Side-chain recognition between a nanobody and a UPF0033 domain protein

The target, a UPF0033 domain-containing protein from Sulfuracidifex: MEEMDLTSLECPGPFMKVATKLMTEKNLELRVMFKDARCRSMILDAAKLIKCEILEDKNENGIFVIAIKKNGSVEDGSQKDIKLGGC

The starting binder, a nanobody of 123 residues: QVQLVESGGGLVQAGGSLRLSCAASGRTVSNMFFGWFRQAPGKERESVAAIWPDGSAIHYADSVKGRFTISRDNSKNTVYLQMNSLKPEDTAVYYCAALSFNLERYTVRKLYWGQGTQVTVSS

Folding the sequences together gives this model.
């Protein structure tokens, strides 16, 4: 599992880093930490849009922790590996 | 619905410049995160640059920092990627992508991808 400590960034920084990663990698297990509830909401929405699985969603002493799993190609069998790169 | 249309790709010699455009067609307005992504043959797609709806936050991949500039014109729902000092390793299909938001509720509603535009940098 890859870990990203984004607690030094203000929103939208954490969202921008997570979203760009979810939109590029075909297989990913990512655990991110950050401090802004607005980014939590948007990260969860983006993960669901890309059909990723949320493994962990908690707050520890004011730090949000989200774990996301992305599995391979999109279900639509007409897509090639190089097209969207979503879940 | 929204369609993203990329333009400006082509063949250019190393050291040259290209400017890519991504226009959001339809009646789409406002609060969209835009990103440029690229994929070379046989490689995984990578992020190149991204820009927040109001332009206040910008991300660049390390491999393009100082050479590429992302910008946006919200009146035209268009995002640009100015690519300077191009290298053969920049050769790829470049994709525009967008996430539409409701920023009052901090929600993400839809993801859009463009069809891609080929950029080829010859030595």
């Amino acid at each position: 599992m890859e870990e990203m400590d984004l607690t030094s960034l203000e929103c939208p920084g954490p969202f921008m880093k997570v979203a760009t990663k979810l939109m590029t990698e075909k297989n990913l297990e990512l655990r991110v930490m950050f401090k802004d509830a607005r980014c939590r909401s948007m990260i969860l929405d983006a993960a669901k849009l890309i059909k990723c699985e949320i493994l962990e969603d908690k707050n520890e002493n004011g730090i949000f922790v989200i774990a996301i799993k992305k599995n391979g190609s999109v279900e639509d069998g007409s897509q090639k590996d190089i097209k969207l790169g979503g879940c | 619905q929204v369609q993203l249309v990329e333009s400006g790709g082509g063949l250019v010699q190393a050291g040259g410049s290209l400017r890519l455009s991504c226009a959001a067609s339809g009646r789409t307005v406002s609060n969209m995160f835009f990103g440029w992504f690229r994929q070379a043959p046989g490689k995984e797609r990578e992020s190149v640059a991204a820009i927040w709806p109001d332009g206040s936050a910008i991300h660049y991949a390390d491999s393009v920092k100082g050479r590429f500039t992302i910008s946006r014109d919200n009146s035209k729902n268009t995002v640009y990627l100015q690519m300077n000092s191009l290298k053969p390793e920049d050769t790829a299909v470049y994709y525009c992508a967008a996430l539409s938001f409701n920023l009052e509720r901090y929600t993400v509603r839809k993801l859009y991808w463009g069809q891609g535009t080929q950029v080829t940098v010859s030595s």

The site is a largely helical face of the target. Nonpolar F15, M16, A19, M23, M42 and L49 lie among polar T20, T24, R38, S41 and D45, with C11 and P12 on an adjoining loop. The starting binder meets this face with its three variable loops (CDR1, CDR2 and CDR3) and part of its framework. Numbering runs sequentially along each chain and follows no antibody scheme. All structures and binding effects described here are predicted, and none is measured. Each variant is built on the working design, the best so far, and compared with it.

The first swap, T to R at position 107 in CDR3, is expected to help. The threonine only grazes target S41, M42 and D45, whereas the arginine lies against D45 and forms a salt bridge with it. A long, positive side chain suits this acidic residue, which probably explains the gain. Binder H59 also picks up target T20. R107 enters the working design.

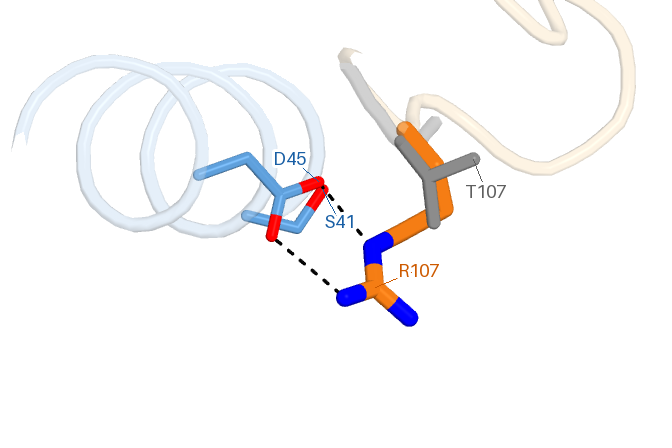
T to R at position 107 beside target S41 and D45, with the old side chain gray, the new one orange and target residues blue. Only one of the repeated predictions is pictured each time, with dashes for its possible hydrogen bonds; the description keeps to bonds found in a majority of the models.

With F to Y at position 101 in CDR3, the variant is superior by the score. Both rings rest on target F15 and M42, but the pose shifts. Binder F33 moves from F15 and M16 to M23, W52 gains A19, and S47 replaces F37 against T24. The benefit may come from this reseating, as no hydrogen bond appears for the added hydroxyl. Y101 is kept.

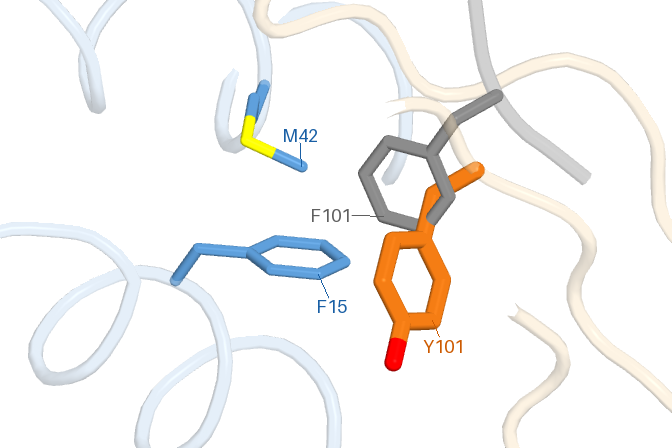
F to Y at position 101, with target F15 and M42.

Together, F to V at position 34, S to G at position 56 and L to Y at position 111 are expected to hurt. Positions 34 and 56, in CDR1 and CDR2, make no lasting target contact in either form. In CDR3, Y111 keeps the leucine's contact with target M23 and adds L49 and I50. This wider contact does not explain the loss, which cannot be assigned to one swap. All three are dropped.

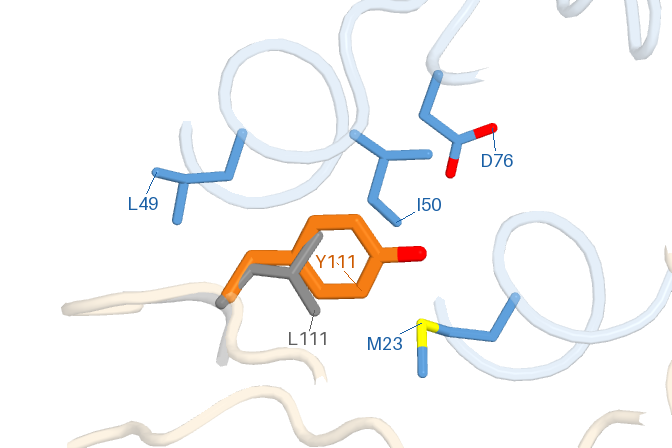
L to Y at position 111 near target M23, L49, I50 and D76, with the old binder laid onto the new pose.

The combination of T to S at position 28, F to L at position 33 and G to T at position 55 is superior by the score. Of these, only position 33 in CDR1 steadily meets the target, where leucine retains M23 and adds A19. A smaller, branched side chain may sit more comfortably on this helix, though the credit belongs to the group. Binder Y106 loses a backbone hydrogen bond to target S41. All three swaps carry forward.

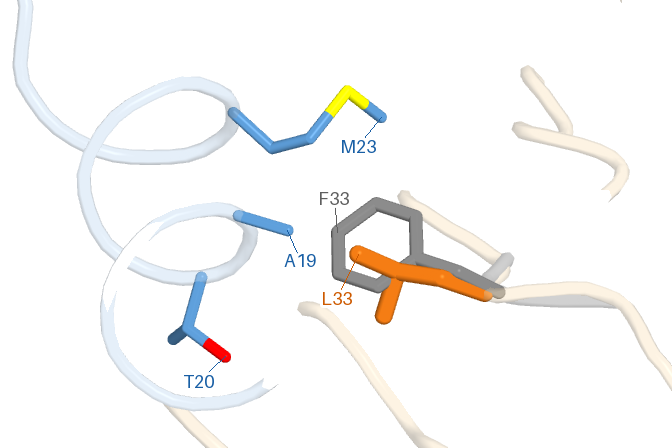
F to L at position 33 near target A19, T20 and M23, with the old binder laid onto the new pose.

Changing Y to R at position 101, Y to V at position 106 and R to S at position 107 is expected to hurt greatly. The complex can no longer be modelled with confidence. The swaps remove the ring on target F15 and M42, the salt bridge to D45, and a tyrosine that covers C11, R38 and M42 while hydrogen bonding to R38. Their separate costs are unknown, and the working design stands.

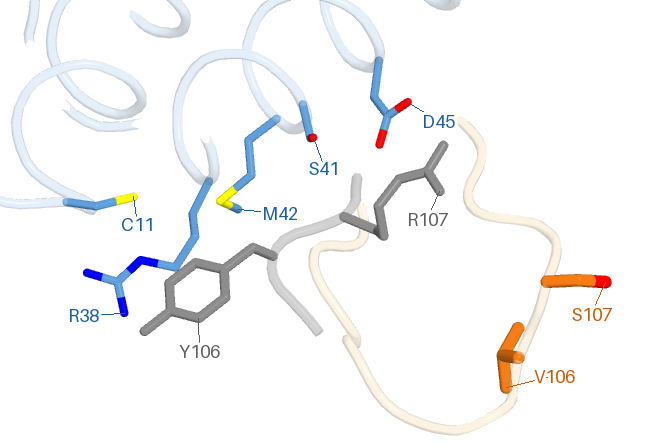
Y to V at position 106 and R to S at position 107 near target R38, M42 and D45, with the variant laid onto the earlier pose.

R to Y at position 109 in CDR3 leaves the score about level. Either side chain merely brushes target L49, so the interface seems to ask little of this position. Binder E44 loses contact with target K26, and the arginine stays.

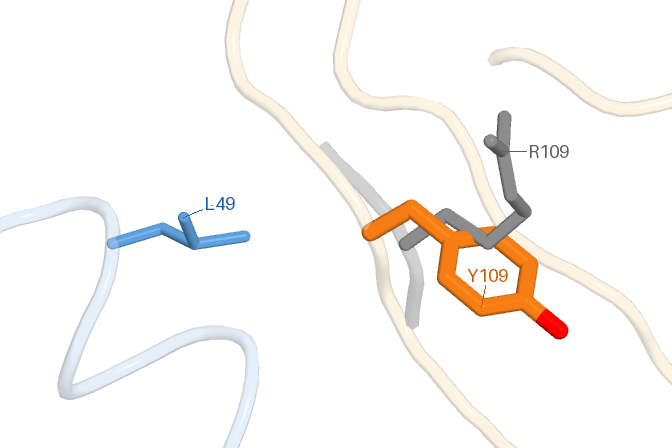
R to Y at position 109, with target L49.

A variant with L to Y at position 103, Y to R at position 106 and R to P at position 109 is far inferior by the score. No reliable pose emerges. The swaps enlarge the residue on target P12 and M42, put a positive charge near target R38, and constrain the CDR3 backbone with proline. Any of these could be responsible, and none is kept.

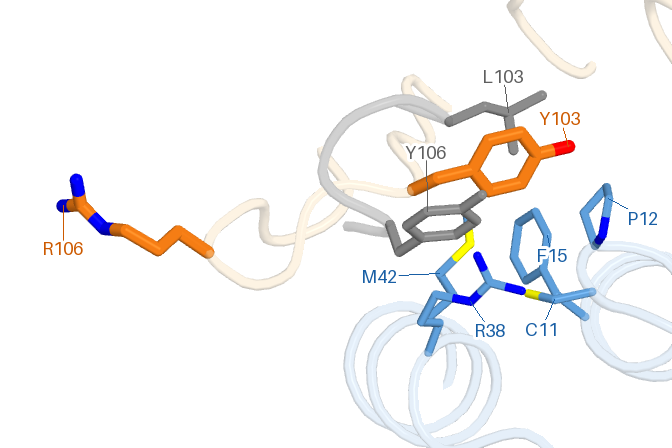
Y to R at position 106 and L to Y at position 103 near target P12, R38 and M42, with the variant laid onto the earlier pose.

On its own, L to D at position 103 is expected to hurt. Leucine nestles against target P12 and M42, while aspartate has no consistent partner. A short, charged side chain that prefers water is probably a poor cover for these nonpolar residues. L103 remains.

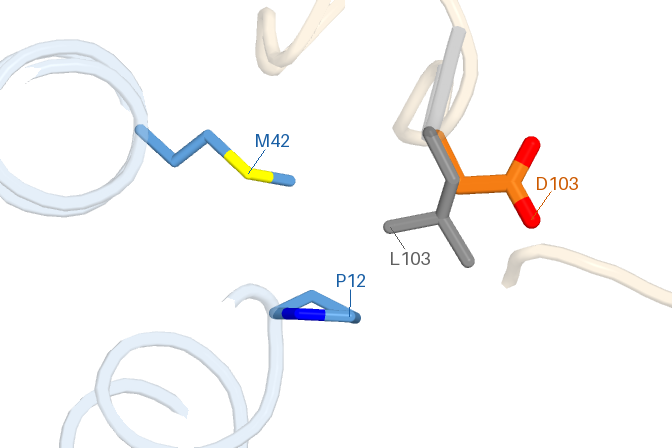
L to D at position 103, with target P12 and M42.

Combining L to R at position 33, R to G at position 107 and L to I at position 111 gives a variant far inferior by the score. Its placement on the target is uncertain. A charge replaces the leucine on target A19 and M23, glycine cannot form the D45 salt bridge, and the branching changes at position 111, beside M23. The first two look most disruptive, but the effects are not separated. The set is discarded.

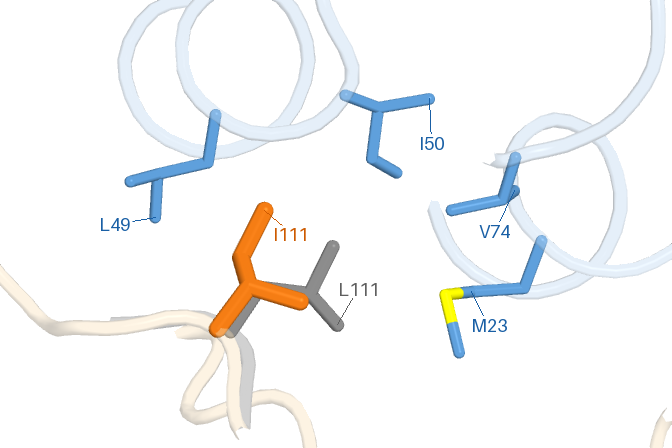
L to I at position 111 near target M23, L49, I50 and V74, with the variant laid onto the earlier pose.

P to V at position 53 in CDR2 is expected to help. Neither residue holds a contact with the target, but nearby binder T55 now reaches target M16. Removing the proline ring may free the loop to settle against the helix, an indirect benefit. V53 joins the working design.

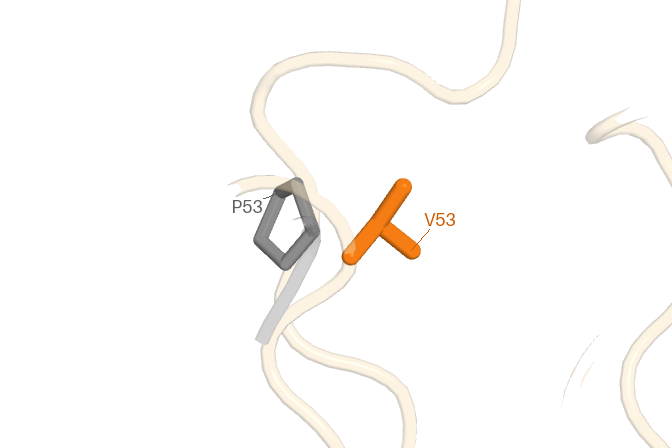
P to V at position 53, with no target residue close enough to be drawn.

For L to G at position 99 in CDR3, the result is far inferior by the score. The leucine only skims target A19, A46 and L49, yet without it the pose becomes unreliable. It may fill space or support the loop in a way that flexible glycine cannot. L99 is retained.

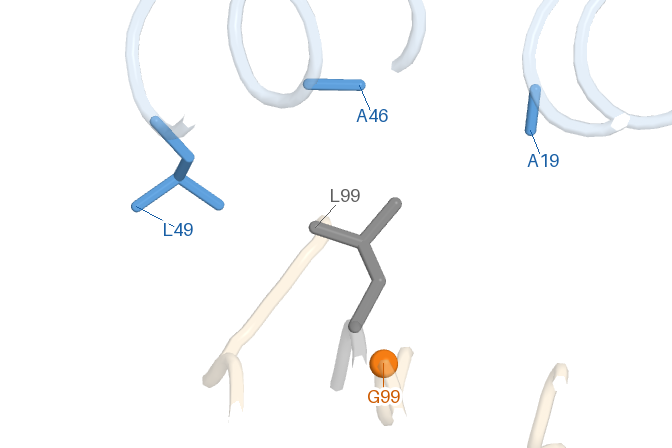
L to G at position 99, with target A19, A46 and L49.

L to M at position 33, L to I at position 99 and L to S at position 111 are jointly expected to hurt. M33 keeps target M23 but loses A19, I99 presses on M23 and L49, and S111 meets L49. Elsewhere, binder H59 gains target T20 and Y106 recovers its backbone bond to S41, while V108 loses L49 and W113 loses E75. These mixed changes point to no single cause, and the three leucines stay.

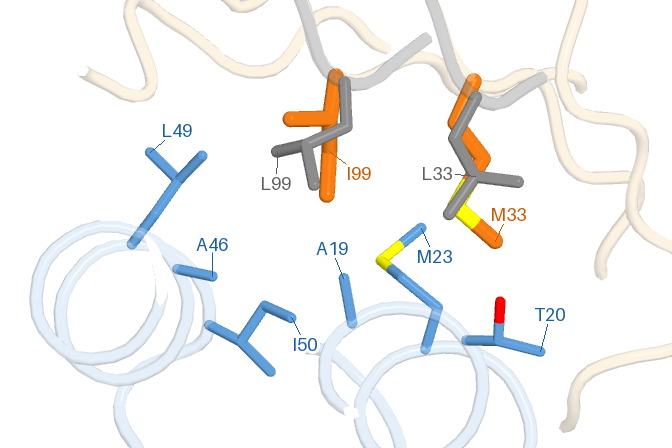
L to I at position 99 and L to M at position 33, with target A19, M23 and L49.

The swap of L to W at position 111 is expected to hurt considerably. In the working design, leucine lightly touches target M23, L49 and V74. Tryptophan bears more firmly on M23 and V74, so the contacts alone do not explain the loss. The large ring may fit poorly between the target's helices and loop, and it is not adopted.

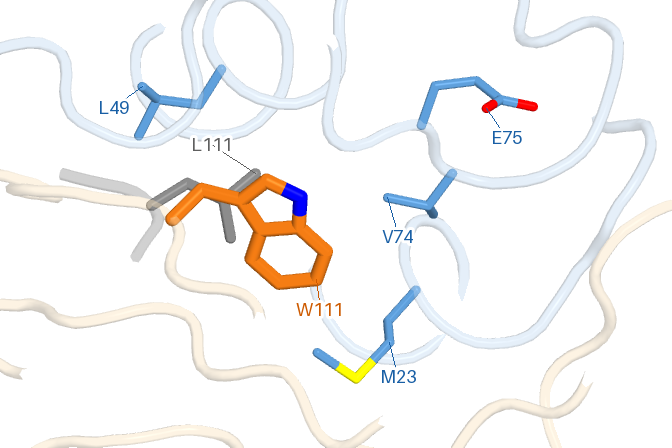
L to W at position 111, with target M23, L49, V74 and E75.

L to A at position 111 is far inferior by the score. Alanine makes only glancing contact with target L49 and L84. Binder W113 gains target K83 and L84, but F37 loses V74, R45 loses its backbone hydrogen bond to S73, and T55 leaves M16. With the tryptophan result, this suggests that a medium-sized side chain helps seat the surrounding interface. L111 is kept.

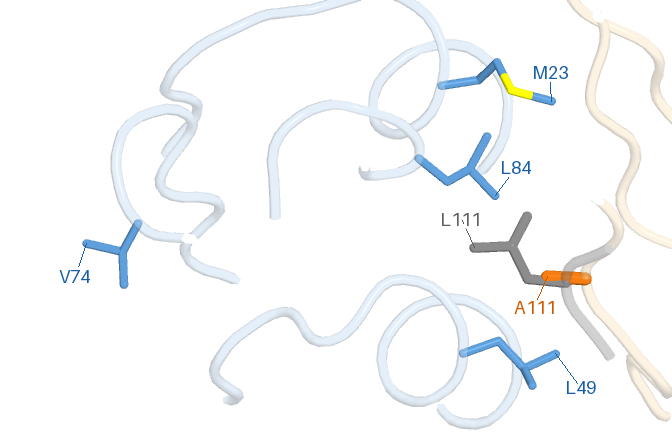
L to A at position 111, with target M23, L49, V74 and L84.

Y to M at position 106 is expected to make little difference. Methionine covers the same target residues, C11, R38 and M42. The hydrogen bond to R38 disappears and a backbone bond to S41 forms. Coverage of this patch seems to matter more than the ring or its hydroxyl. The working design keeps tyrosine.

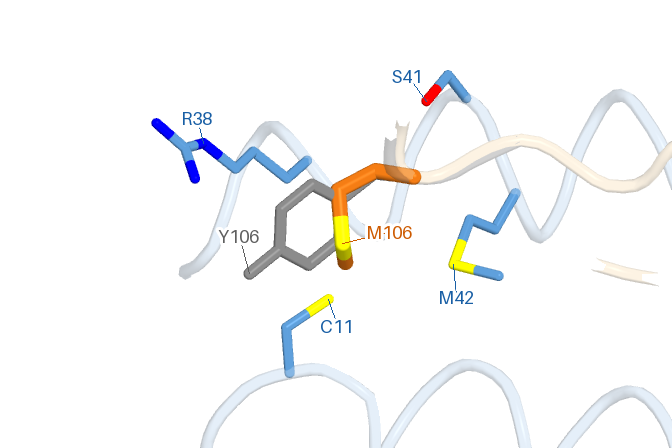
Y to M at position 106, with target C11, R38, S41 and M42.

With L to E at position 99, the variant is far inferior by the score. Glutamate lightly meets target F15 and M23 as well as the leucine's neighbors A19, A46 and L49. All are nonpolar, so its charge probably loses water without finding a partner. Together with the glycine result, this argues for nonpolar bulk here, and leucine remains.

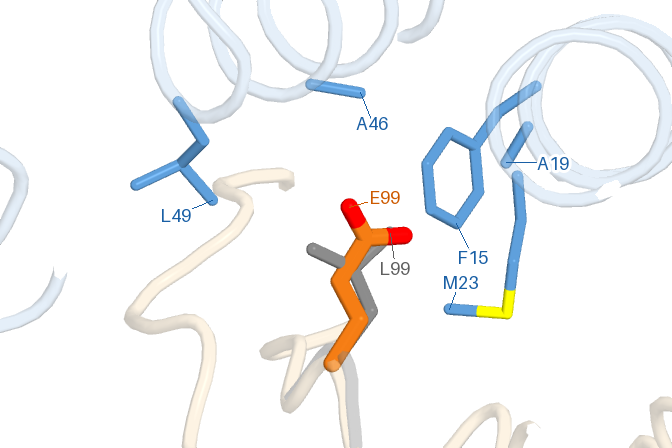
L to E at position 99, with target F15, A19, M23, A46 and L49.

Y to M at position 101 is expected to hurt markedly. Methionine holds target F15 but loses M42, and the pose moves. Binder F37, R45 and W52 lose target V74, S73 and A19 respectively, although L99 gains M23 and Y106 bonds to S41. Unlike position 106, this position appears to need a ring, which spans F15 and M42 as either phenylalanine or tyrosine. Y101 stays.

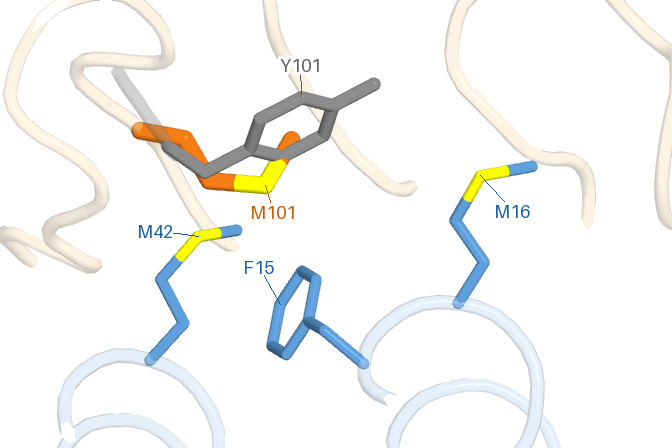
Y to M at position 101, with target F15, M16 and M42.

K to L at position 110 in CDR3 is inferior by the score. Both residues sit at the margin of target L49, so the contacts offer no explanation. The swap is not carried forward.

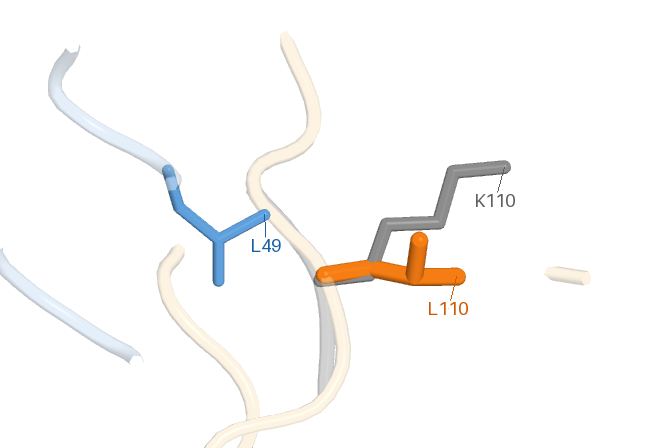
K to L at position 110, with target L49.

Y to H at position 106, V to F at position 108 and R to K at position 109 are together expected to hurt severely. The variant has no dependable pose. Binder V108 normally sits among target F15, M42, D45, A46 and L49, with its backbone hydrogen bonded to D45. Phenylalanine may overfill that space, though the other two swaps could contribute. The working design is unchanged.

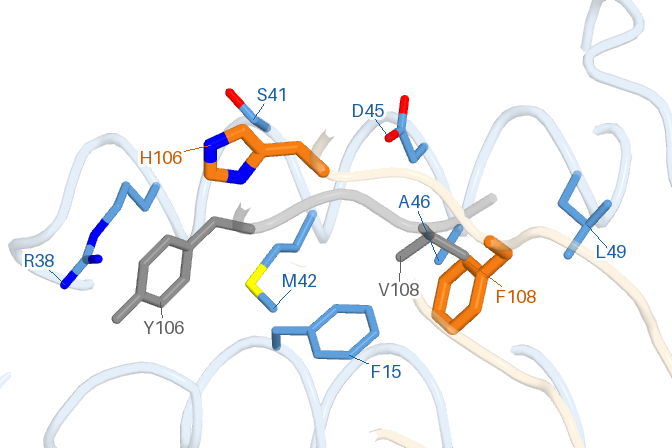
V to F at position 108 and Y to H at position 106, with target F15, R38, M42, D45 and L49.

The best design overall carries S28, L33, V53, T55, Y101 and R107. It is far superior to the start by the score, and its interface is predicted with confidence.

Its sequence: QVQLVESGGGLVQAGGSLRLSCAASGRSVSNMLFGWFRQAPGKERESVAAIWVDTSAIHYADSVKGRFTISRDNSKNTVYLQMNSLKPEDTAVYYCAALSYNLERYRVRKLYWGQGTQVTVSS

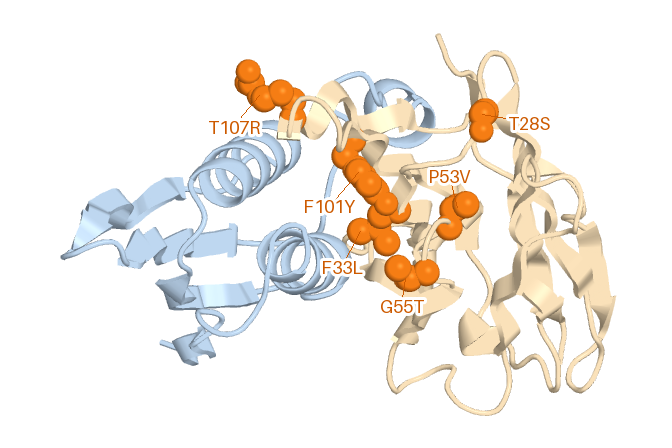
The whole final complex, with the target pale blue, the binder pale orange and side chains that differ from the start as orange spheres.

For this target, the predictions favor a CDR3 that covers the nonpolar surface around F15 and M42 and places a positive charge beside D45. In the binder, that means an aromatic ring at position 101, preferably tyrosine, with leucine at 103 and arginine at 107. Position 106 accepts tyrosine or methionine, and compact V108 occupies a closely surrounded spot. Leucine is favored at 99 and 111 despite its light contacts there.

Beyond CDR3, the modelled interface rests on binder L33 against target A19 and M23, and on W52 against F15, M16 and A19, with a hydrogen bond to T20. Valine is preferred to proline at binder position 53, while framework residues F37, E44, R45 and W113 meet the target loop from S73 to D76.

The predictions disfavor acidic side chains at binder positions 99 and 103, glycine at 99, methionine at 101, alanine or tryptophan at 111, and leucine at 110. Charge at 33 and extra bulk at 108 are also suspect, although each was tried only alongside other swaps.